# Reading a minibinder interface, substitution by substitution

The target is a DUF1330 domain-containing protein from Sphingomonadaceae.

Target sequence: MKTMLRAGLMAAALTCAAPLLAQTYPADPGDFTDVSMIKVLPGGDTAYTQFLATEWKKQQEFAKSQGWIKSYKVMSNLYPREGEPDLYLMVTYADMPNAQAAMKQRDAYLAWQKKSLQTLDQESGDRGKFRTLVGSMLWGEVILK

Starting binder: MSESEYAFKRRQMLGQQGHLIQMALKLKDGRADSSLEELEDLYDRFVERNEGILGDDPAYIAFRALMDRYLERLRQ

The predicted pose of the binder on its target:
């Protein structure tokens, strides 16, 4: 009688162990992509594209050289509907930094720029002649198993 | 919720935290390509997405304390 109860308990334990070994979530989280959404103003296309090809690209290449980002790209909305952005500036990260890491990266970036925060702010404001900032998104890649 | 599902959702939450931190630092430095209003909106969406699932997670709780304090100080 006790032997059958122990055998039954072992079978029940194995059955319960199956749920403990069971279902993994059917996806893994992948990289993060920060998406800046840009509306290009009439007459601003060439000047803004020149900024992207020079200063923006240099900034991303520096970040990539530091291992802060994996890659970057600029995507054009070929059939923009009303309210849609014209450009998506995309930066891909393996990990988003925590607060301490973010502050260290900010300090290294500012040192690399060799410009004051006031100068960087002025330059960002000056680009308002060429584009408006529609907003931002954060995408997380879902890697299906 | 399985352990692996929890880990998946926690990873996504940590990504959102990093994004919000970067936005906040840019605003503090005057380098922002976005506004305080956008930061606050994205923070509200962060809370909406994560409170019900990860509300007791220590990383969530610590981040809420950090961000709530930061935004309170900006409004003074």
């Amino acid at each position: 009688m006790k032997t059958m109860l122990r055998a039954g308990l072992m079978a029940a334990a194995l059955t319960c162990a199956a749920p403990l070994l069971a279902q993994t979530y059917p996806a893994d989280p992948g990289d993060f992509t920060d998406v800046s959404m840009i509306k290009v103003l009439p007459g601003g296309d060439t000047a803004y594209t020149q900024f992207l090809a020079t200063e923006w690209k240099k900034q991303q290449e520096f970040a990539k050289s530091q291992g802060w980002i994996k890659s970057y790209k600029v995507m054009s909305n070929l059939y923009p509907r009303e309210g849609e952005p014209d450009l998506y500036l995309m930066v891909t990260y393996a990990d988003m930094p925590n607060a301490q890491a973010a502050m260290k990266q900010r300090d290294a970036y500012l040192a690399w720029q060799k410009k004051s925060l006031q100068t960087l702010d002025q330059e960002s404001g000056d680009r308002g002649k060429f584009r408006t900032l529609v907003g931002s998104m954060l995408w997380g890649e879902v890697i299906l198993k | 919720m399985s352990e692996s599902e929890y880990a998946f959702k926690r990873r996504q939450m940590l990504g959102q935290q990093g994004h919000l931190i970067q936005m906040a630092l840019k605003l503090k430095d005057g380098r922002a390509d976005s506004s305080l209003e956008e930061l606050e909106d994205l923070y509200d969406r962060f809370v909406e997405r994560n409170e019900g699932i990860l509300g007791d997670d220590p990383a969530y709780i610590a981040f809420r304390a950090l961000m709530d304090r930061y935004l309170e100080r900006l409004r003074q």

Every structure and change in binding described here is computed, not measured.

## Step 1

We change the binder's E to D at position 5 and R to F at position 11, both in helix 1. E5 rests on target Y25; R11 touches target P29 and F32, hydrogen-bonds to A94's backbone and pairs with D95. Is binding increased, decreased or unchanged?

Prediction: Greatly decreased. No reliable complex emerges. Losing the salt bridge may matter, but either substitution could be responsible. The starting binder remains the parent sequence, the best so far, on which we build.

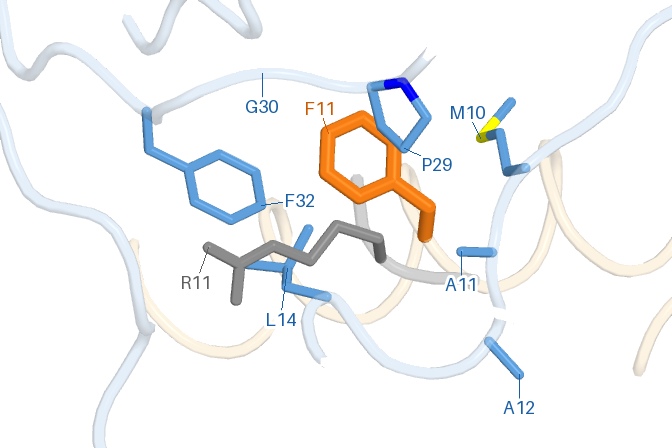
R to F at position 11, old side chain gray and new orange, with target residues including P29, G30 and F32 in blue. Dashes in these pictures mark polar contacts in a single prediction; the discussion ignores those that don't recur across predictions.

## Step 2

Binder L71, in helix 3, makes no lasting target contact. Does L to I at position 71 improve recognition?

Prediction: Yes, recognition improves. I71 has no lasting contact either, so the interface does not explain the gain. This variant becomes the parent sequence.

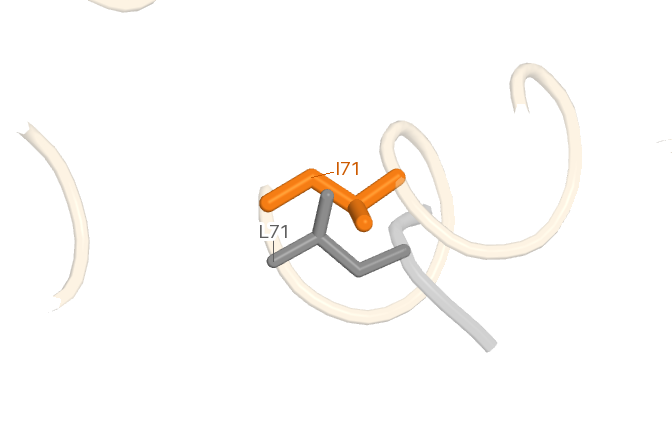
L to I at position 71, with no target residue near enough to show.

## Step 3

Take Q to Y at position 12 and E to D at position 38. In helix 1, Q12 grazes target F32, G140 and V142; in helix 2, E38 meets target G135 and hydrogen-bonds to S136. How does affinity change?

Prediction: It probably falls sharply. The binder cannot be placed reliably. Tyrosine may crowd the interface, or the shorter aspartate may fail to reach its partners.

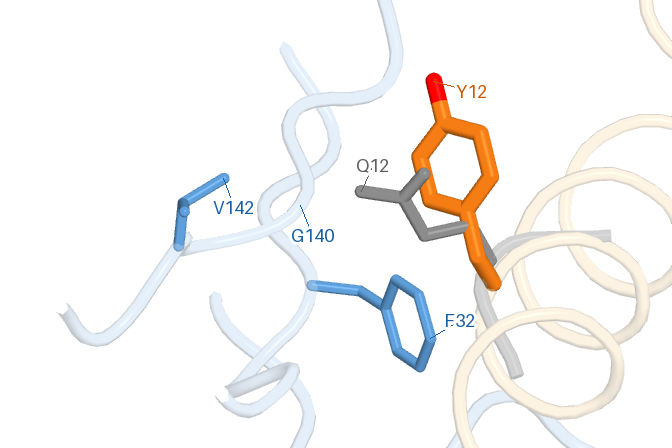
Q to Y at position 12, overlaid on the parent's pose beside target F32, G140 and V142.

## Step 4

Binder F8, in helix 1, nestles among target Y25, A27, D28, P29 and V142. Is binding increased, decreased or unchanged by F to Y at position 8?

Prediction: Essentially unchanged. Y8 keeps those partners except V142, and binder A32 loses its backbone hydrogen bond to target S124. The shared ring apparently preserves enough packing. We keep F8.

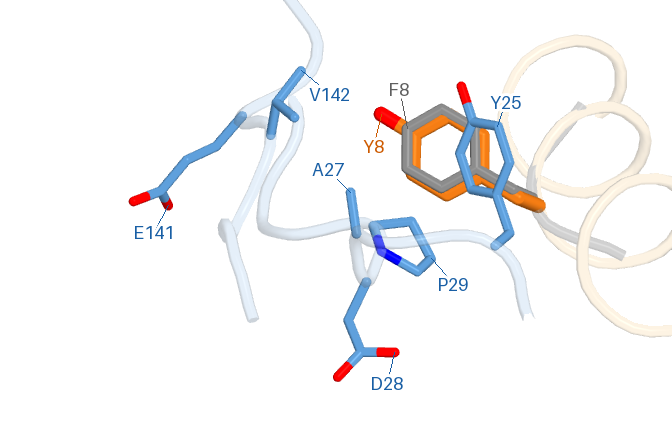
F to Y at position 8, with target Y25, A27, D28, P29 and V142.

## Step 5

Consider the same ring, lying between target Y25, P29 and their neighbors. Does F to V at position 8 improve recognition?

Prediction: No, recognition worsens greatly. No dependable arrangement is found. Valine is hydrophobic too, but probably too small to cover this patch.

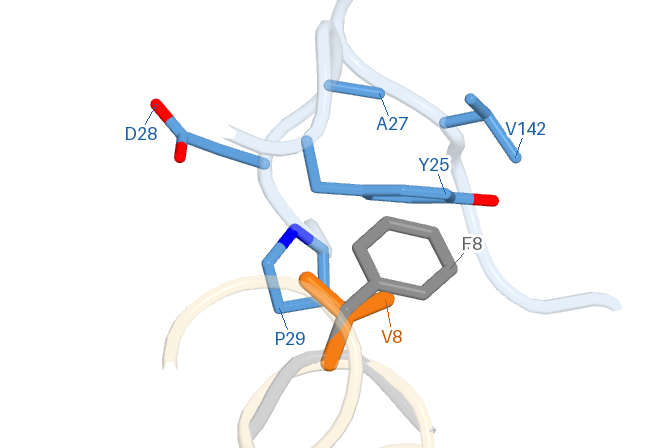
F to V at position 8, overlaid on the parent's pose near target Y25, P29 and V142.

## Step 6

Now combine F to R at position 8 with G to W at position 15. F8 fills the patch by target Y25; G15, further along helix 1, skims target F32, M96 and L138. What happens to affinity?

Prediction: It probably drops steeply. R8 retains only target Y25, while W15 meets F32 and M96. Although contacts form elsewhere, binder S4 and E5 lose target Y25, and binder R11 loses target F32. Removing the ring, adding bulk, or both may unseat this end of the helix.

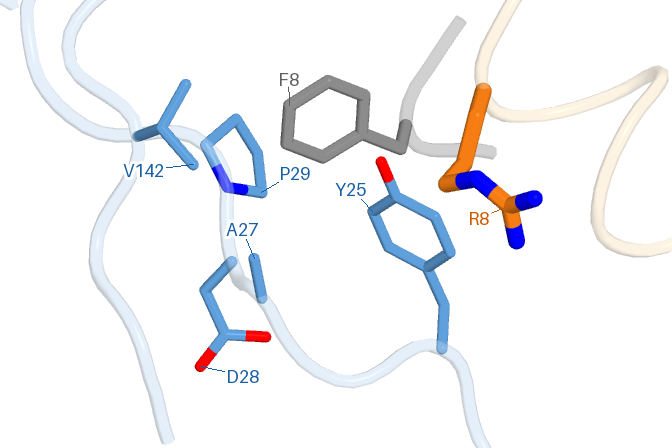
F to R at position 8, with target Y25, P29 and V142.

## Step 7

At the end of helix 1, binder D29 forms a salt bridge with target R106 and touches L117. With D to I at position 29, is binding increased, decreased or unchanged?

Prediction: Greatly decreased. There is no trustworthy structure to inspect, but isoleucine cannot pair with arginine, so the missing charge is a plausible cause.

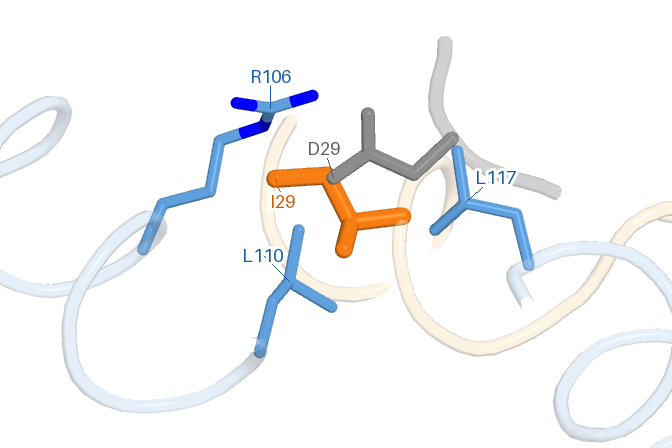
D to I at position 29, overlaid on the parent's pose near target R106, L110 and L117.

## Step 8

Midway along helix 1, binder H19 hydrogen-bonds to target D34 and leans on L138. Does H to I at position 19 improve recognition?

Prediction: No, it becomes much worse. I19 touches target D34, M96 and L138 but cannot make the hydrogen bond, and binder Q22 loses target P97. Extra nonpolar contact seems a poor exchange for the carboxylate's polar partner.

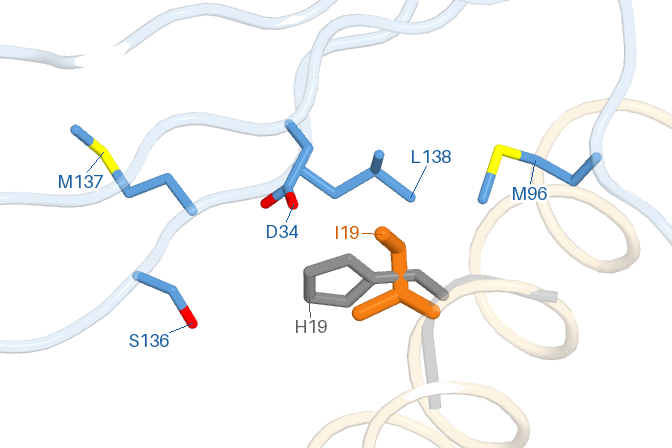
H to I at position 19, with target D34, M96 and L138.

## Step 9

Return to binder F8 and its broad contact around target Y25 and P29. How does F to Q at position 8 change affinity?

Prediction: It probably lowers it greatly, leaving no convincing complex. Of the replacements tried, only tyrosine holds up, suggesting that this patch needs a flat aromatic face.

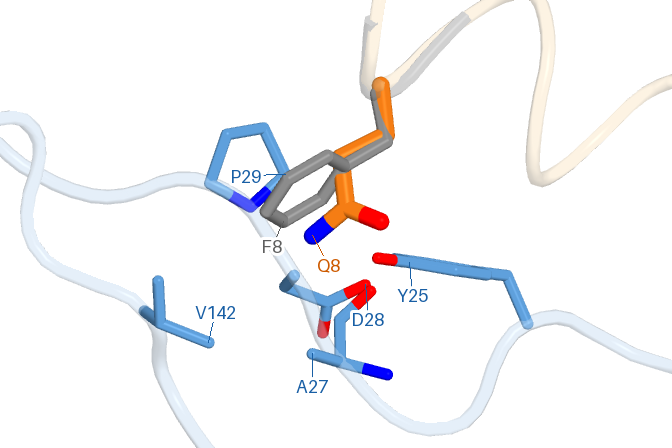
F to Q at position 8, overlaid on the parent's pose near target Y25, P29 and V142.

## Step 10

In helix 1, take S to E at position 4 and Q to A at position 16. S4 hydrogen-bonds to the backbone of target Y25; Q16 brushes target L138. Is binding increased, decreased or unchanged?

Prediction: Increased. E4 keeps the hydrogen bond, lies against target T24 and Y25, and pairs with K145, despite the nearby negative D28. Binder A16 still only brushes target L138. The salt bridge or alanine's preference for helices might help; we cannot separate them. Both substitutions join I71 in the parent sequence.

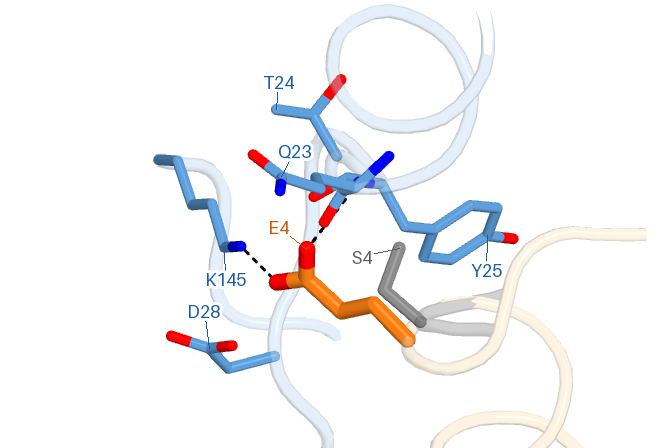
S to E at position 4, with target T24, Y25, D28 and K145.

## Step 11

In the loop after helix 1, try R to I at position 31 and S to D at position 34. R31 touches target Y109 and L120, near the similarly charged R106; S34 grazes target L133 and S136. Does recognition improve?

Prediction: No; it is about the same. I31 meets target L117 and L120, while binder D34 touches target L133 and hydrogen-bonds to S136. These favorable-looking contacts bring no clear benefit, and neither substitution is kept.

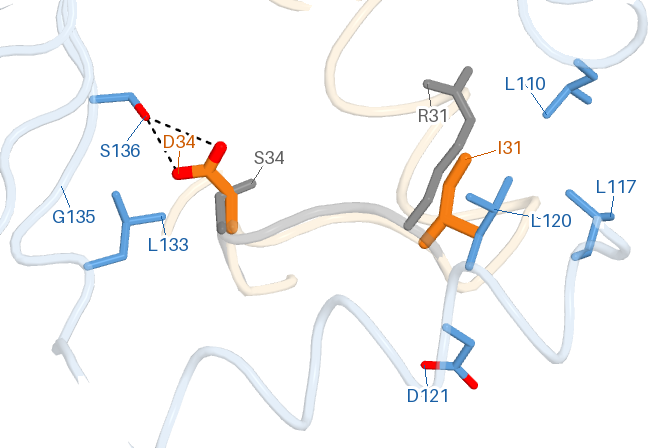
R to I at position 31 and S to D at position 34, with target L117, L120, L133 and S136.

## Step 12

In that loop, binder G30 lies just within reach of target L120, D121 and S124. How does G to N at position 30 change affinity?

Prediction: It probably leaves it unchanged. N30 settles against target D121, so there appears to be room for a modest polar side chain. G30 stays.

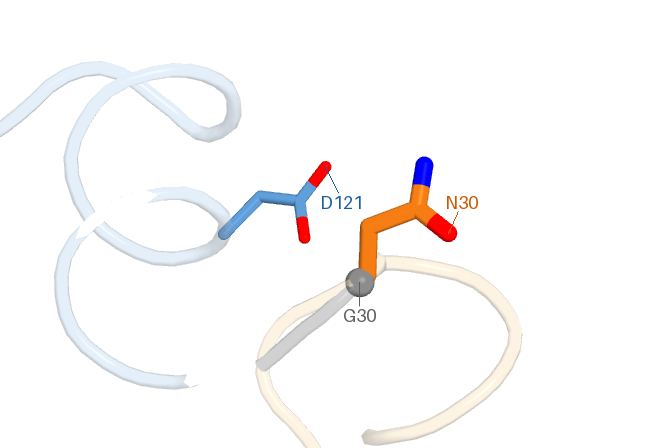
G to N at position 30, with target D121.

## Step 13

Next come E to S at position 4 and R to K at position 11. E4 engages target T24, Y25 and K145; R11 contacts target P29, F32, D95 and the backbones of G30 and A94. Is binding increased, decreased or unchanged?

Prediction: Roughly unchanged. S4 keeps only its bond to target Y25. K11 loses the backbone bonds but retains the packing and salt bridge, while binder Q22 gains a hydrogen bond to target Y93. Positive charge may be what position 11 chiefly needs, and E4 looks dispensable in this combination. The parent sequence stands.

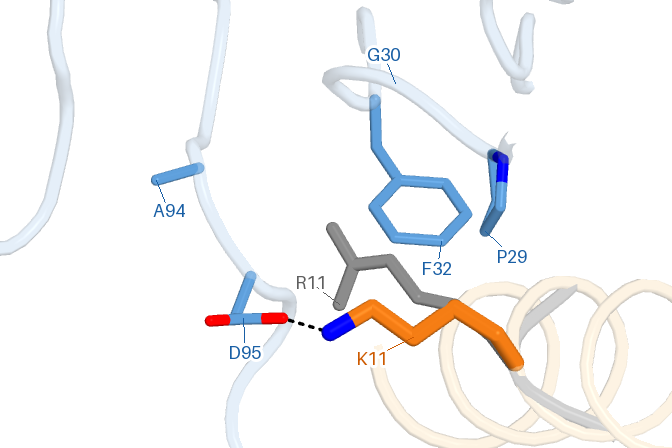
R to K at position 11, with target P29, G30, F32, A94 and D95.

## Step 14

Consider Q to M at position 22 and Y to F at position 70. Q22, in helix 1, rests on target P97; Y70, in helix 3, scarcely reaches target M103. Does recognition improve?

Prediction: No; it is essentially unaffected. M22 spreads across target Y93, M96 and P97, while F70 has no persistent contact. Binder K28 approaches target R106, and their repulsion may offset the added packing. We keep neither substitution.

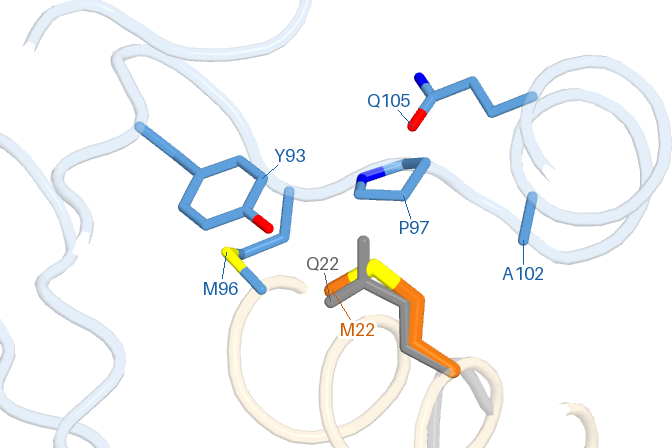
Q to M at position 22, with target Y93, M96 and P97.

## Step 15

The backbone of binder A32, in the loop, hydrogen-bonds to target S124. What does A to E at position 32 do to affinity?

Prediction: Probably very little. E32 loses that bond and only skims target S124 and L133, but binder D33 gains packing against target R131, perhaps compensating. A32 remains.

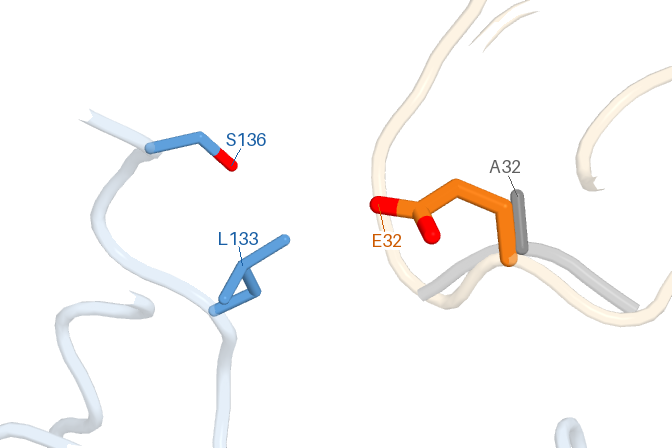
A to E at position 32, with target L133 and S136.

## Step 16

Pair E to R at position 5 with E to Q at position 38. E5 touches target Y25; E38 meets target G135 and bonds to the S136 backbone. Is binding increased, decreased or unchanged?

Prediction: About unchanged. R5 still touches target Y25, and Q38 hydrogen-bonds instead to the backbones of target L133 and V134. Neither position seems to require negative charge. The parent sequence is retained.

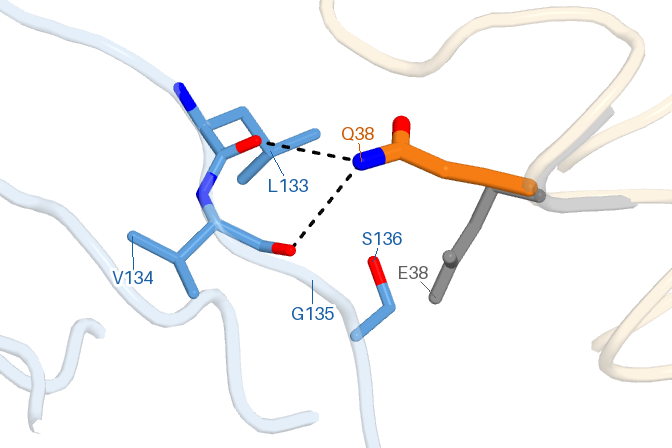
E to Q at position 38, with target L133, V134, G135 and S136.

## Step 17

Take H to K at position 19 and L to R at position 42. H19 bonds to target D34 and touches L138; L42, in helix 2, grazes target S136. Does recognition improve?

Prediction: No, it worsens severely, with no reliable placement. Lysine could in principle pair with aspartate, but it may lack histidine's fit, or arginine may disturb helix 2.

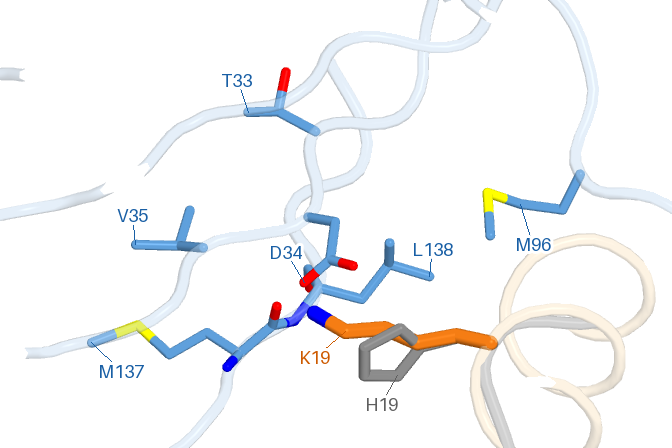
H to K at position 19, overlaid on the parent's pose near target D34, M96 and L138.

## Step 18

Binder Q22 lies against target P97, and binder L42 has only slight contact with target S136. How do Q to S at position 22 and L to T at position 42 change affinity?

Prediction: They probably lower it greatly. The bound arrangement is uncertain. Serine may be too short to reach the proline, or losing leucine may loosen the binder's fold.

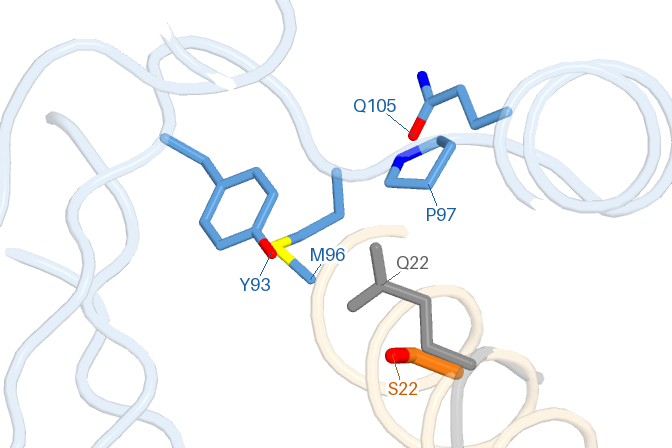
Q to S at position 22, overlaid on the parent's pose near target Y93, M96 and P97.

## Step 19

Binder G30 lightly contacts target L120, D121 and S124. Is binding increased, decreased or unchanged by G to Y at position 30?

Prediction: Greatly decreased. Y30 merely brushes target D121. Binder R31 loses target Y109 and binder R11 loses its bond to target G30, although binder E38 gains one to target S136. Since asparagine is tolerated, tyrosine's bulk may be shifting the loop.

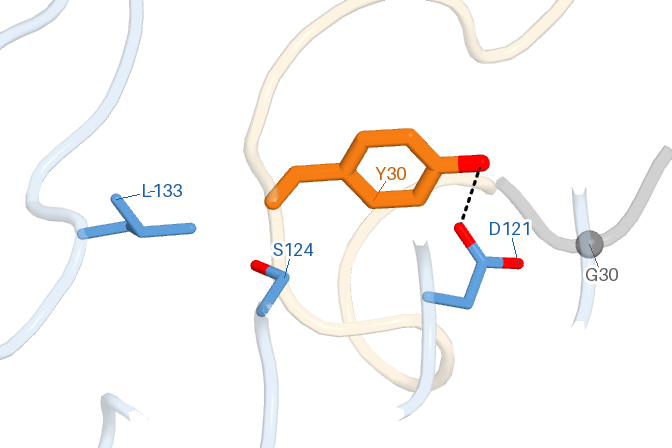
G to Y at position 30, with the parent overlaid on the new pose near target D121, S124 and L133.

## What the target asks of a binder

The best design overall comes from step 10. It carries E4, A16 and I71, has a confidently modelled interface, and is predicted to bind far better than the start.

Final sequence: MSEEEYAFKRRQMLGAQGHLIQMALKLKDGRADSSLEELEDLYDRFVERNEGILGDDPAYIAFRALMDRYIERLRQ

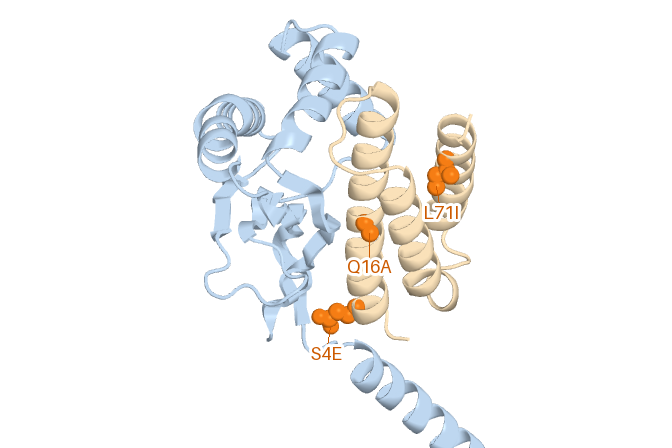
The final complex, target pale blue and binder pale orange, with side chains that differ from the start as orange spheres.

Along binder helix 1, the predictions favor an aromatic ring at 8 against target Y25 and P29, a long positive side chain at 11 for target D95, histidine at 19 for target D34, and aspartate at 29 for target R106. Binder I21 and L25 add hydrophobic packing, and binder D33 pairs with target R127 and R131, though these positions are never varied. At 38, glutamate or glutamine can reach the target's backbone. E4 and A16 are favored as a pair, and I71 helps without a steady contact.

The predictions disfavor valine or glutamine at 8, isoleucine in place of the polar partners at 19 and 29, and a bulky ring at 30. Paired substitutions also suggest caution about adding bulk at 12 or 15, shortening 22 or 38, and replacing L42. Additional contacts alone often bring no predicted gain, so preserve the aromatic packing and matched polar groups first.